# Side-chain swaps in a minibinder against UspA

The starting design was a 63-residue minibinder that laid its four strands against a largely helical patch of the universal stress protein UspA from Streptomycetaceae. All structures and binding changes described here were predicted computationally, not measured in the lab.

Target sequence: MGIVIWIAEGTWPACVDAARERARDDEELTLAHVTDPAPAQAAHAVFGGLLGRGRAGRDPGARLEELSATAAGELLDAAARRLGRPARRRELSGRVEREIVRAAEGADLLVCARDGDRERLGPHSLGPATRFVVDHAPCPVLLVWPQAAPDVDSLPEPPPKPPGPHHPPPGPPPPEPPHRPGPPPPPPAAPGV

Starting design: MEYELVWEFRDGEEIVMTINPVKVYIRREDGYFYLEAINEDGESHRARIPARYLPDIYLRPAQ

A model of the two together, with the target as the first chain:
Amino acid sequence: MGIVIWIAEGTWPACVDAARERARDDEELTLAHVTDPAPAQAAHAVFGGLLGRGRAGRDPGARLEELSATAAGELLDAAARRLGRPARRRELSGRVEREIVRAAEGADLLVCARDGDRERLGPHSLGPATRFVVDHAPCPVLLVWPQAAPDVDSLPEPPPKPPGPHHPPPGPPPPEPPHRPGPPPPPPAAPGV
Amino acid sequence: MEYELVWEFRDGEEIVMTINPVKVYIRREDGYFYLEAINEDGESHRARIPARYLPDIYLRPAQ
């Protein structure tokens, strides 16, 4: 039972604020951060496989791992200070979207942010990982803007309607009886104004 | 000619690799370094590394 707050660079303050405003005093809060190991793994591969023939001494992948861990700890520390109440910390490693979905298992609420386009309403407001999380989270999701929401006037135009099934135009109306003038059939509709 | 591939970290540490007859291509774009190293046998190793923790990755002559 509790609220899981997805802590990521550039979006975590809004998620923390939203969780703080909505959490009951007796709710458990969890700050969850995911480190992507792929950059350090790529640096290991360059060092170990081809170029690191003996003399470098140190593996740049190991250094990237150290810096990533320090950055994760600093981010979680800042989030805990801003939250201002006790919370659990989860430091995860792996595919970010999958680790967050796992962290949301059994949660009452997952708080995450629109981490894509922040200037327009629309589907590009979600980055790919966030879209995956929203689609797959096994709990309710509170989705926040990292800053002020874009103006409603930024809604994208709807896509053009697909062509309808091939319809022949309606035939002309039957002739009206000779002594009963009716109103003429309306012209085919044209788009208004 | 020998070159050094230098990995410069934001805390001031450098890690230096001596490279002997390989081709190395480095470019920086959109907050990433793109590195490709091709050895004498033609094997290609590629890496895409966020620049967040590395101010630079570069080549210099080994003199």

Binder residues W7, F9, I15, M17, I19 and L35 covered a mostly hydrophobic surface that included target A43, V46, F47, L51, P60, L64 and L67. Binder D11 and E13 formed salt bridges with target R63, and E13 also reached target R58. Binder N39 and H45 met target L50, while binder Y53 lay along the target helix from L64 to A71.

## 1. F9L

Binder F9, on strand 1, contacted target P60, R63, L64 and L67. Swapping it for leucine was predicted to weaken binding, and the starting design remained the baseline. The variant could not be placed reliably on the target. Leucine is also hydrophobic, so the patch probably favored the breadth of an aromatic ring.

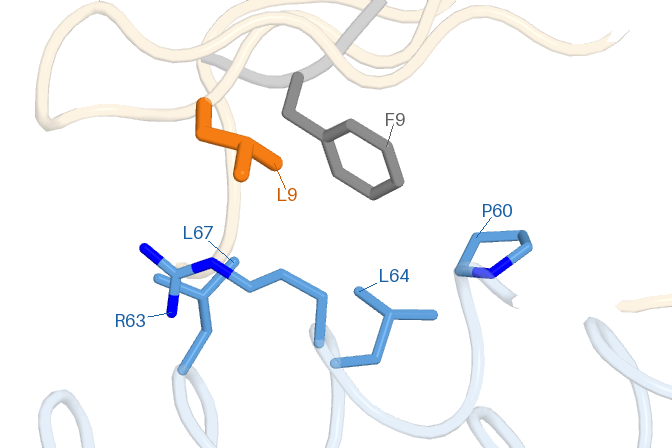
F9L beside target P60, R63, L64 and L67, with the old side chain in gray, the new one in orange and target residues in blue. In every panel, a dashed line is a polar contact in that particular model; the text follows the consensus of the predictions, so the two can differ.

## 2. E8V and Y53F

Binder E8, on strand 1, had no steady partner on the target, whereas loop residue Y53 touched target L64, L67, S68 and A71. The variant came out ahead in the prediction and became the baseline. F53 kept all of those contacts except L64, and V8 gained none. Dropping the hydroxyl may have suited this mostly nonpolar helix face, and valine tends to favor strands, but the two effects were not separated.

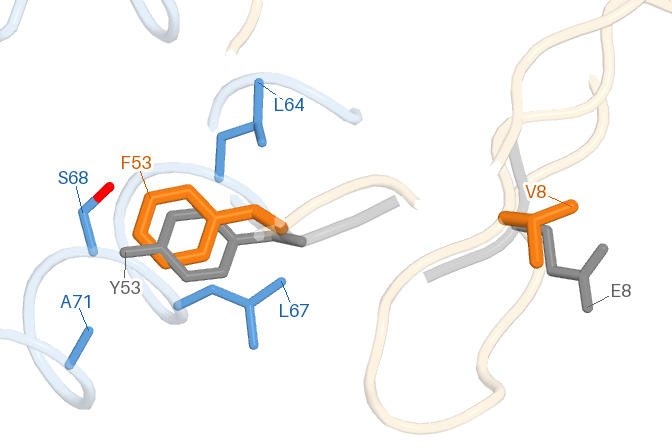
Y53F and E8V, shown with target L64, L67, S68 and A71.

## 3. E40R

This swap reversed the charge of binder E40, a loop residue with no consistent target contact. It was predicted to be tolerated, leaving binding about the same, and was not carried forward. R40 found no partner either, which probably explains why its charge mattered little.

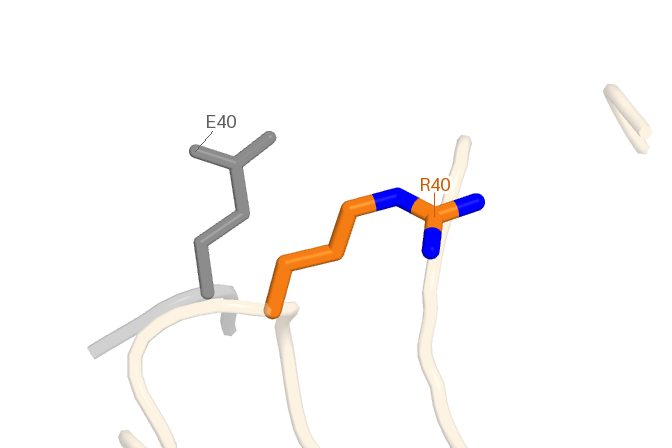
E40R, with the old binder laid onto the new pose and no target residue near enough to be drawn.

## 4. N20R, P21V and F33V

Binder N20 and P21, on strand 2, and F33, on strand 3, all lacked steady contact with the target. Together, the swaps were predicted to boost binding, and all three entered the baseline. The binder shifted, bringing its A37 against target L50 and its H45 against target G49. R20 lay against target R53 despite their like charges, while neither valine engaged the target. Removing a proline may have regularized strand 2 and improved the fit, although no single swap could be credited.

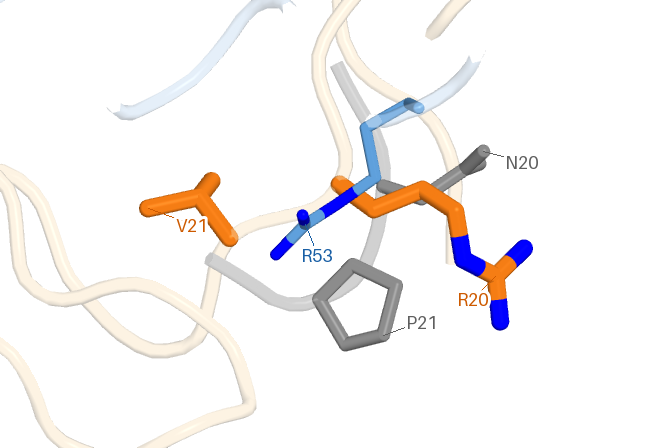
N20R and P21V, shown with target R53.

## 5. W7M and M17W

Binder W7, on strand 1, touched target A43 and P60, and M17, on strand 2, touched target F47. Exchanging the two side chains gave a poorer predicted binder, which was set aside. In a shifted pose, M7 met target F47 and P60, and W17 met target F47, D59 and P60. Binder L5 also reached target F47 and binder R10 paired with target E74, while binder T18 lost target R55. The added contacts suggested that the placement of the bulky ring mattered more than simply touching more of the target.

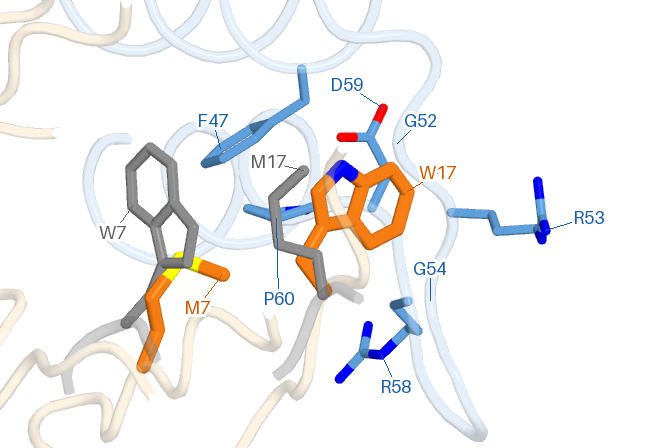
M17W and W7M among target residues including F47, R58, D59 and P60.

## 6. W7F and I49V

Binder W7 rested on target A43 and P60, and I49, on strand 4, on target L64. Shrinking both was predicted to diminish binding sharply, so the baseline stood. No dependable pose emerged. Either smaller side chain could have left a gap in the hydrophobic interface.

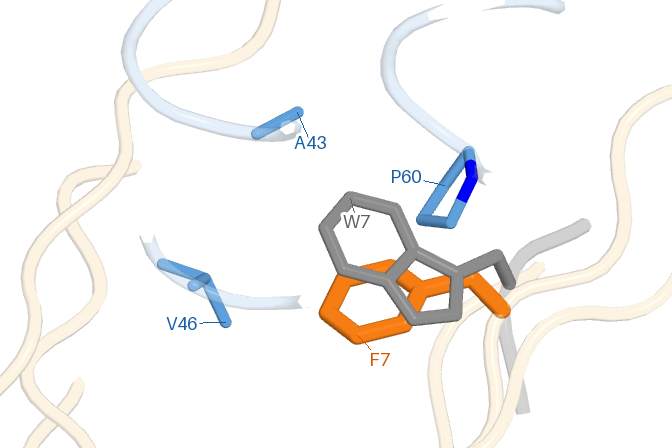
W7F near target A43, V46 and P60, with the variant laid onto the earlier design's pose.

## 7. R10F and I19Y

Binder loop residue R10 only grazed target L67, and I19, on strand 2, contacted target L50. The variant with two new aromatic rings came out far behind in the prediction and was dropped. F10 settled against L67, Y19 retained L50, binder N39 gained a hydrogen bond to the backbone of target G49, and binder R20 was no longer close to target R53. These seemingly favorable changes did not explain the result.

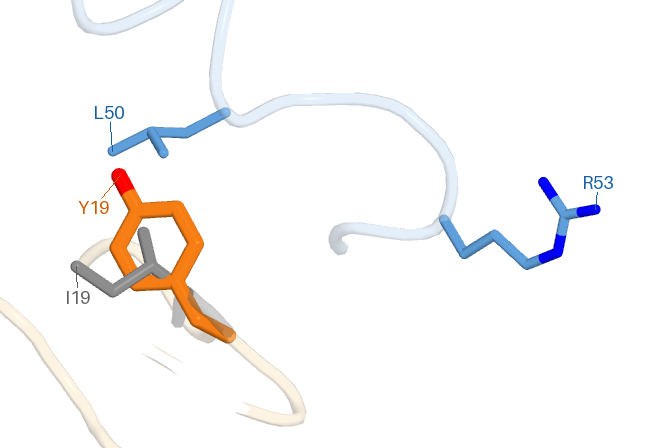
I19Y beside target L50 and R53.

## 8. E13R and I19L

On strand 2, binder E13 formed salt bridges with target R58 and R63, and I19 touched target L50. The pair of swaps was predicted to be severely damaging and was not kept. The binder's position became uncertain. An arginine facing two target arginines would plausibly turn attraction into repulsion, though I19L may also have contributed.

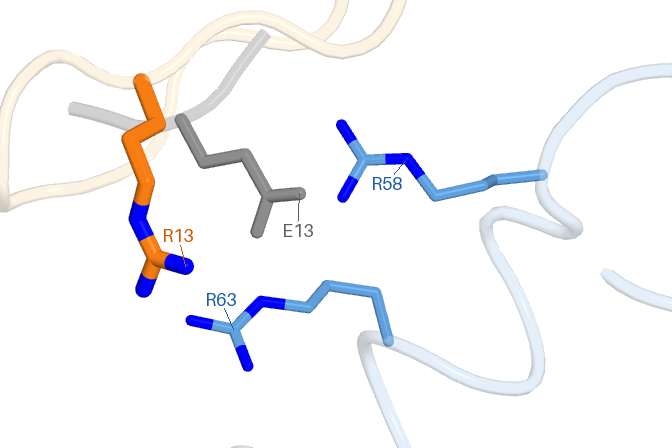
E13R near target R58 and R63, with the variant superimposed on the earlier design's pose.

## 9. I19V

Binder I19, still against target L50, was shortened by one carbon. This was predicted to strengthen binding, and V19 joined the baseline. Valine kept the L50 contact as the pose shifted, and binder T18 lost its contact with target R55. A compact, beta-branched residue may have let strand 2 sit more comfortably. That reading also fitted the poor predictions with tyrosine and leucine here, although neither was tested alone.

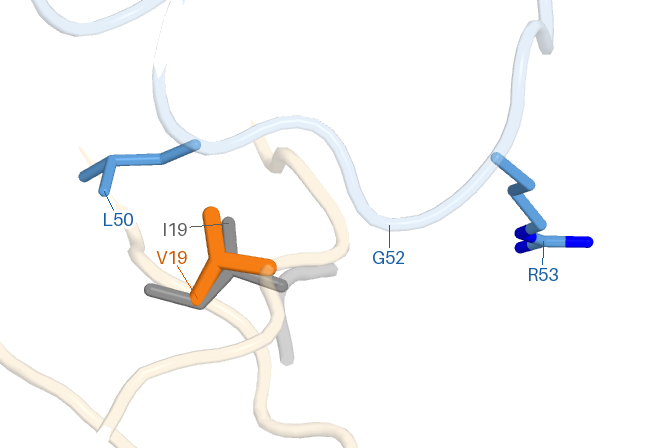
I19V beside target L50, G52 and R53.

## 10. T18D

Binder T18, on strand 2, shared a backbone-to-backbone hydrogen bond with target G52. With aspartate in its place, the variant came out about level in the prediction, and threonine was retained. D18 made only slight contact with target L51. Because the original interaction ran through the backbone, the side chain may have counted for little.

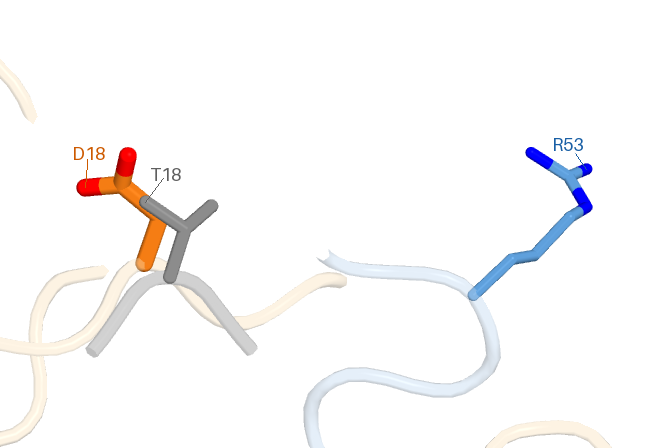
T18D, shown with target R53.

## 11. E2P and N39D

Binder E2, on strand 1, brushed target G52, and N39, on strand 3, lightly touched target G49 and L50. The variant was a much poorer predicted binder, and neither swap was adopted. It yielded no trustworthy placement. Proline may have disrupted the first strand, or aspartate, lacking asparagine's hydrogen-bond donor, may have sat badly beside the target's backbone carbonyls.

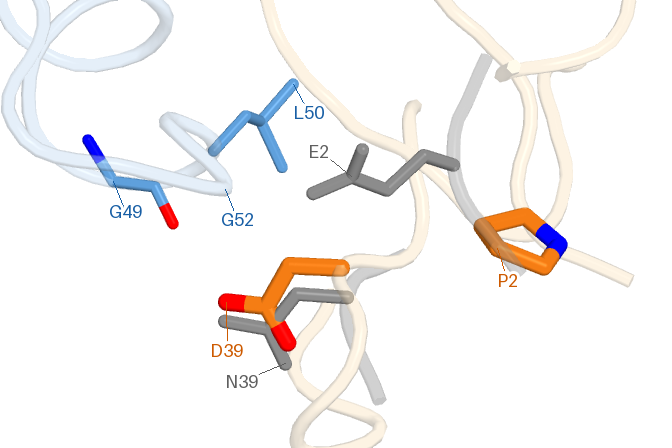
N39D and E2P near target G49, L50 and G52, with the variant laid onto the earlier design's pose.

## 12. Y25E and H45Y

Binder Y25, on strand 2, made no lasting target contact, while H45, on strand 4, lay against target V46, G49 and L50. The combination was predicted to be advantageous and became the baseline. Y45 kept those neighbors and added target A45. E25 stayed out of the interface, and binder F53 lost a contact with target L64 that was present in the preceding baseline. The larger ring probably covered this nonpolar stretch of helix better, but a contribution from Y25E could not be excluded.

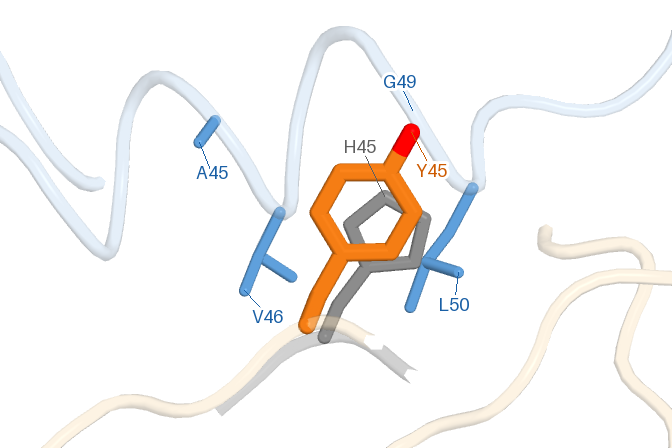
H45Y beside target A45, V46, G49 and L50.

## 13. W7F and V24A

Binder W7 now contacted target A43, V46 and P60, whereas V24, on strand 2, had no regular target partner. The swaps were predicted to weaken binding greatly and were discarded. The complex could not be modelled with confidence. Every variant lacking W7 had fallen behind, suggesting that its large ring was important, but each carried a second swap. Here, alanine could also have destabilized the binder's own sheet.

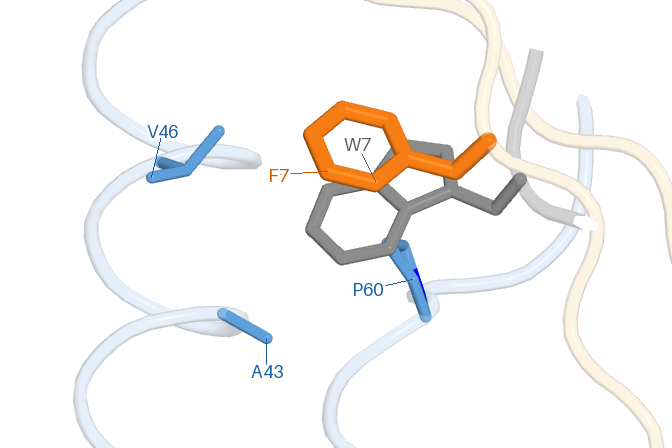
W7F near target A43, V46 and P60, with this variant overlaid on the earlier design's pose.

## 14. Y3F, F9R and M17L

Binder Y3, on strand 1, had no stable target contact, F9 touched target P60, R63, L64 and L67, and M17 touched target F47 and L51. The triple variant came out far behind in the prediction, leaving the baseline unchanged. No reliable pose was found. F9R was a likely culprit, since it put a positive charge in a hydrophobic site next to target R63, although branched leucine may also have fitted less well than flexible methionine.

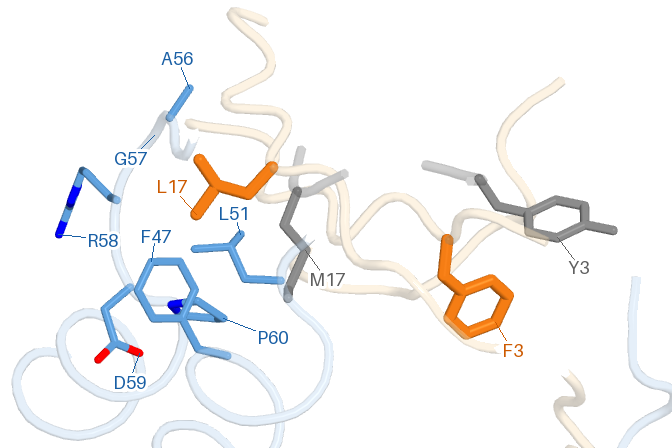
M17L and Y3F with target residues including F47, L51, R58 and P60, the variant laid onto the earlier design's pose.

## 15. M17Q

Binder M17, lying against target F47 and L51, was replaced by glutamine, which is similar in length but polar. This single swap was predicted to diminish binding drastically and was not carried forward. The binder no longer took up a well-defined position. Burying an amide against two hydrophobic side chains probably cost hydrogen bonds to water without replacing them.

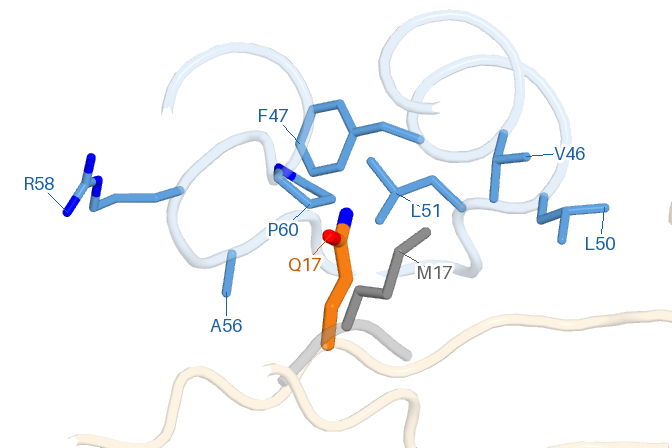
M17Q among target residues including V46, F47, L50 and L51, with the variant superimposed on the earlier design's pose.

## The final design

Variant 12 was the best design overall, carrying E8V, I19V, N20R, P21V, Y25E, F33V, H45Y and Y53F. It was a far better predicted binder than the starting design, and its interface was modelled with confidence.

Final sequence: MEYELVWVFRDGEEIVMTVRVVKVEIRREDGYVYLEAINEDGESYRARIPARFLPDIYLRPAQ

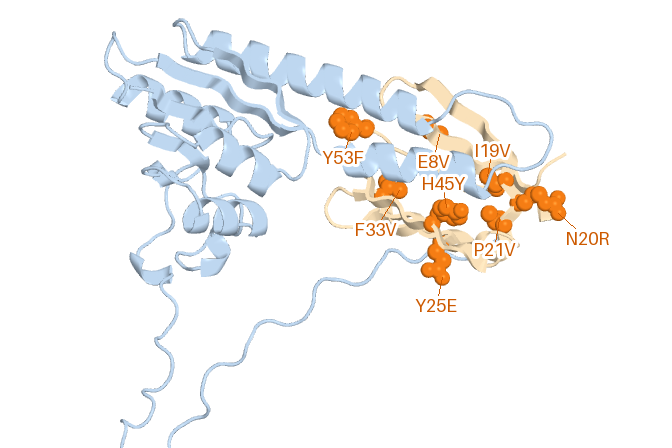
The whole final complex, with the target in pale blue, the binder in pale orange and the side chains that differ from the start as orange spheres.

## What the target wants from a binder

The predictions favored a hydrophobic binder face built on large aromatic rings and a flexible nonpolar chain: W7 over target A43, V46 and P60, F9 over target P60, R63, L64 and L67, and M17 against target F47 and L51. Beside this core, they favored a small, beta-branched V19 on target L50. Single swaps supported the choices at binder positions 9, 17 and 19, whereas the case for W7 rested on combinations.

Around the core, the best-predicted design placed aromatic Y45 and F53 on the target's helices and kept acidic side chains by the target's arginines, with D11 at R63 and E13 at both R58 and R63. Binder E2, T18, R20 and N39 added hydrogen bonds to the target backbone between G49 and R53. Binder positions 18 and 40 each tolerated a change in charge.

The predictions argued most directly against leucine at binder position 9 and a polar side chain at 17. With less certainty, because the swaps came in combination, they also disfavored a smaller residue at 7, a positive charge at 9 or 13, a bulky residue at 19, and proline at 2 together with aspartate at 39.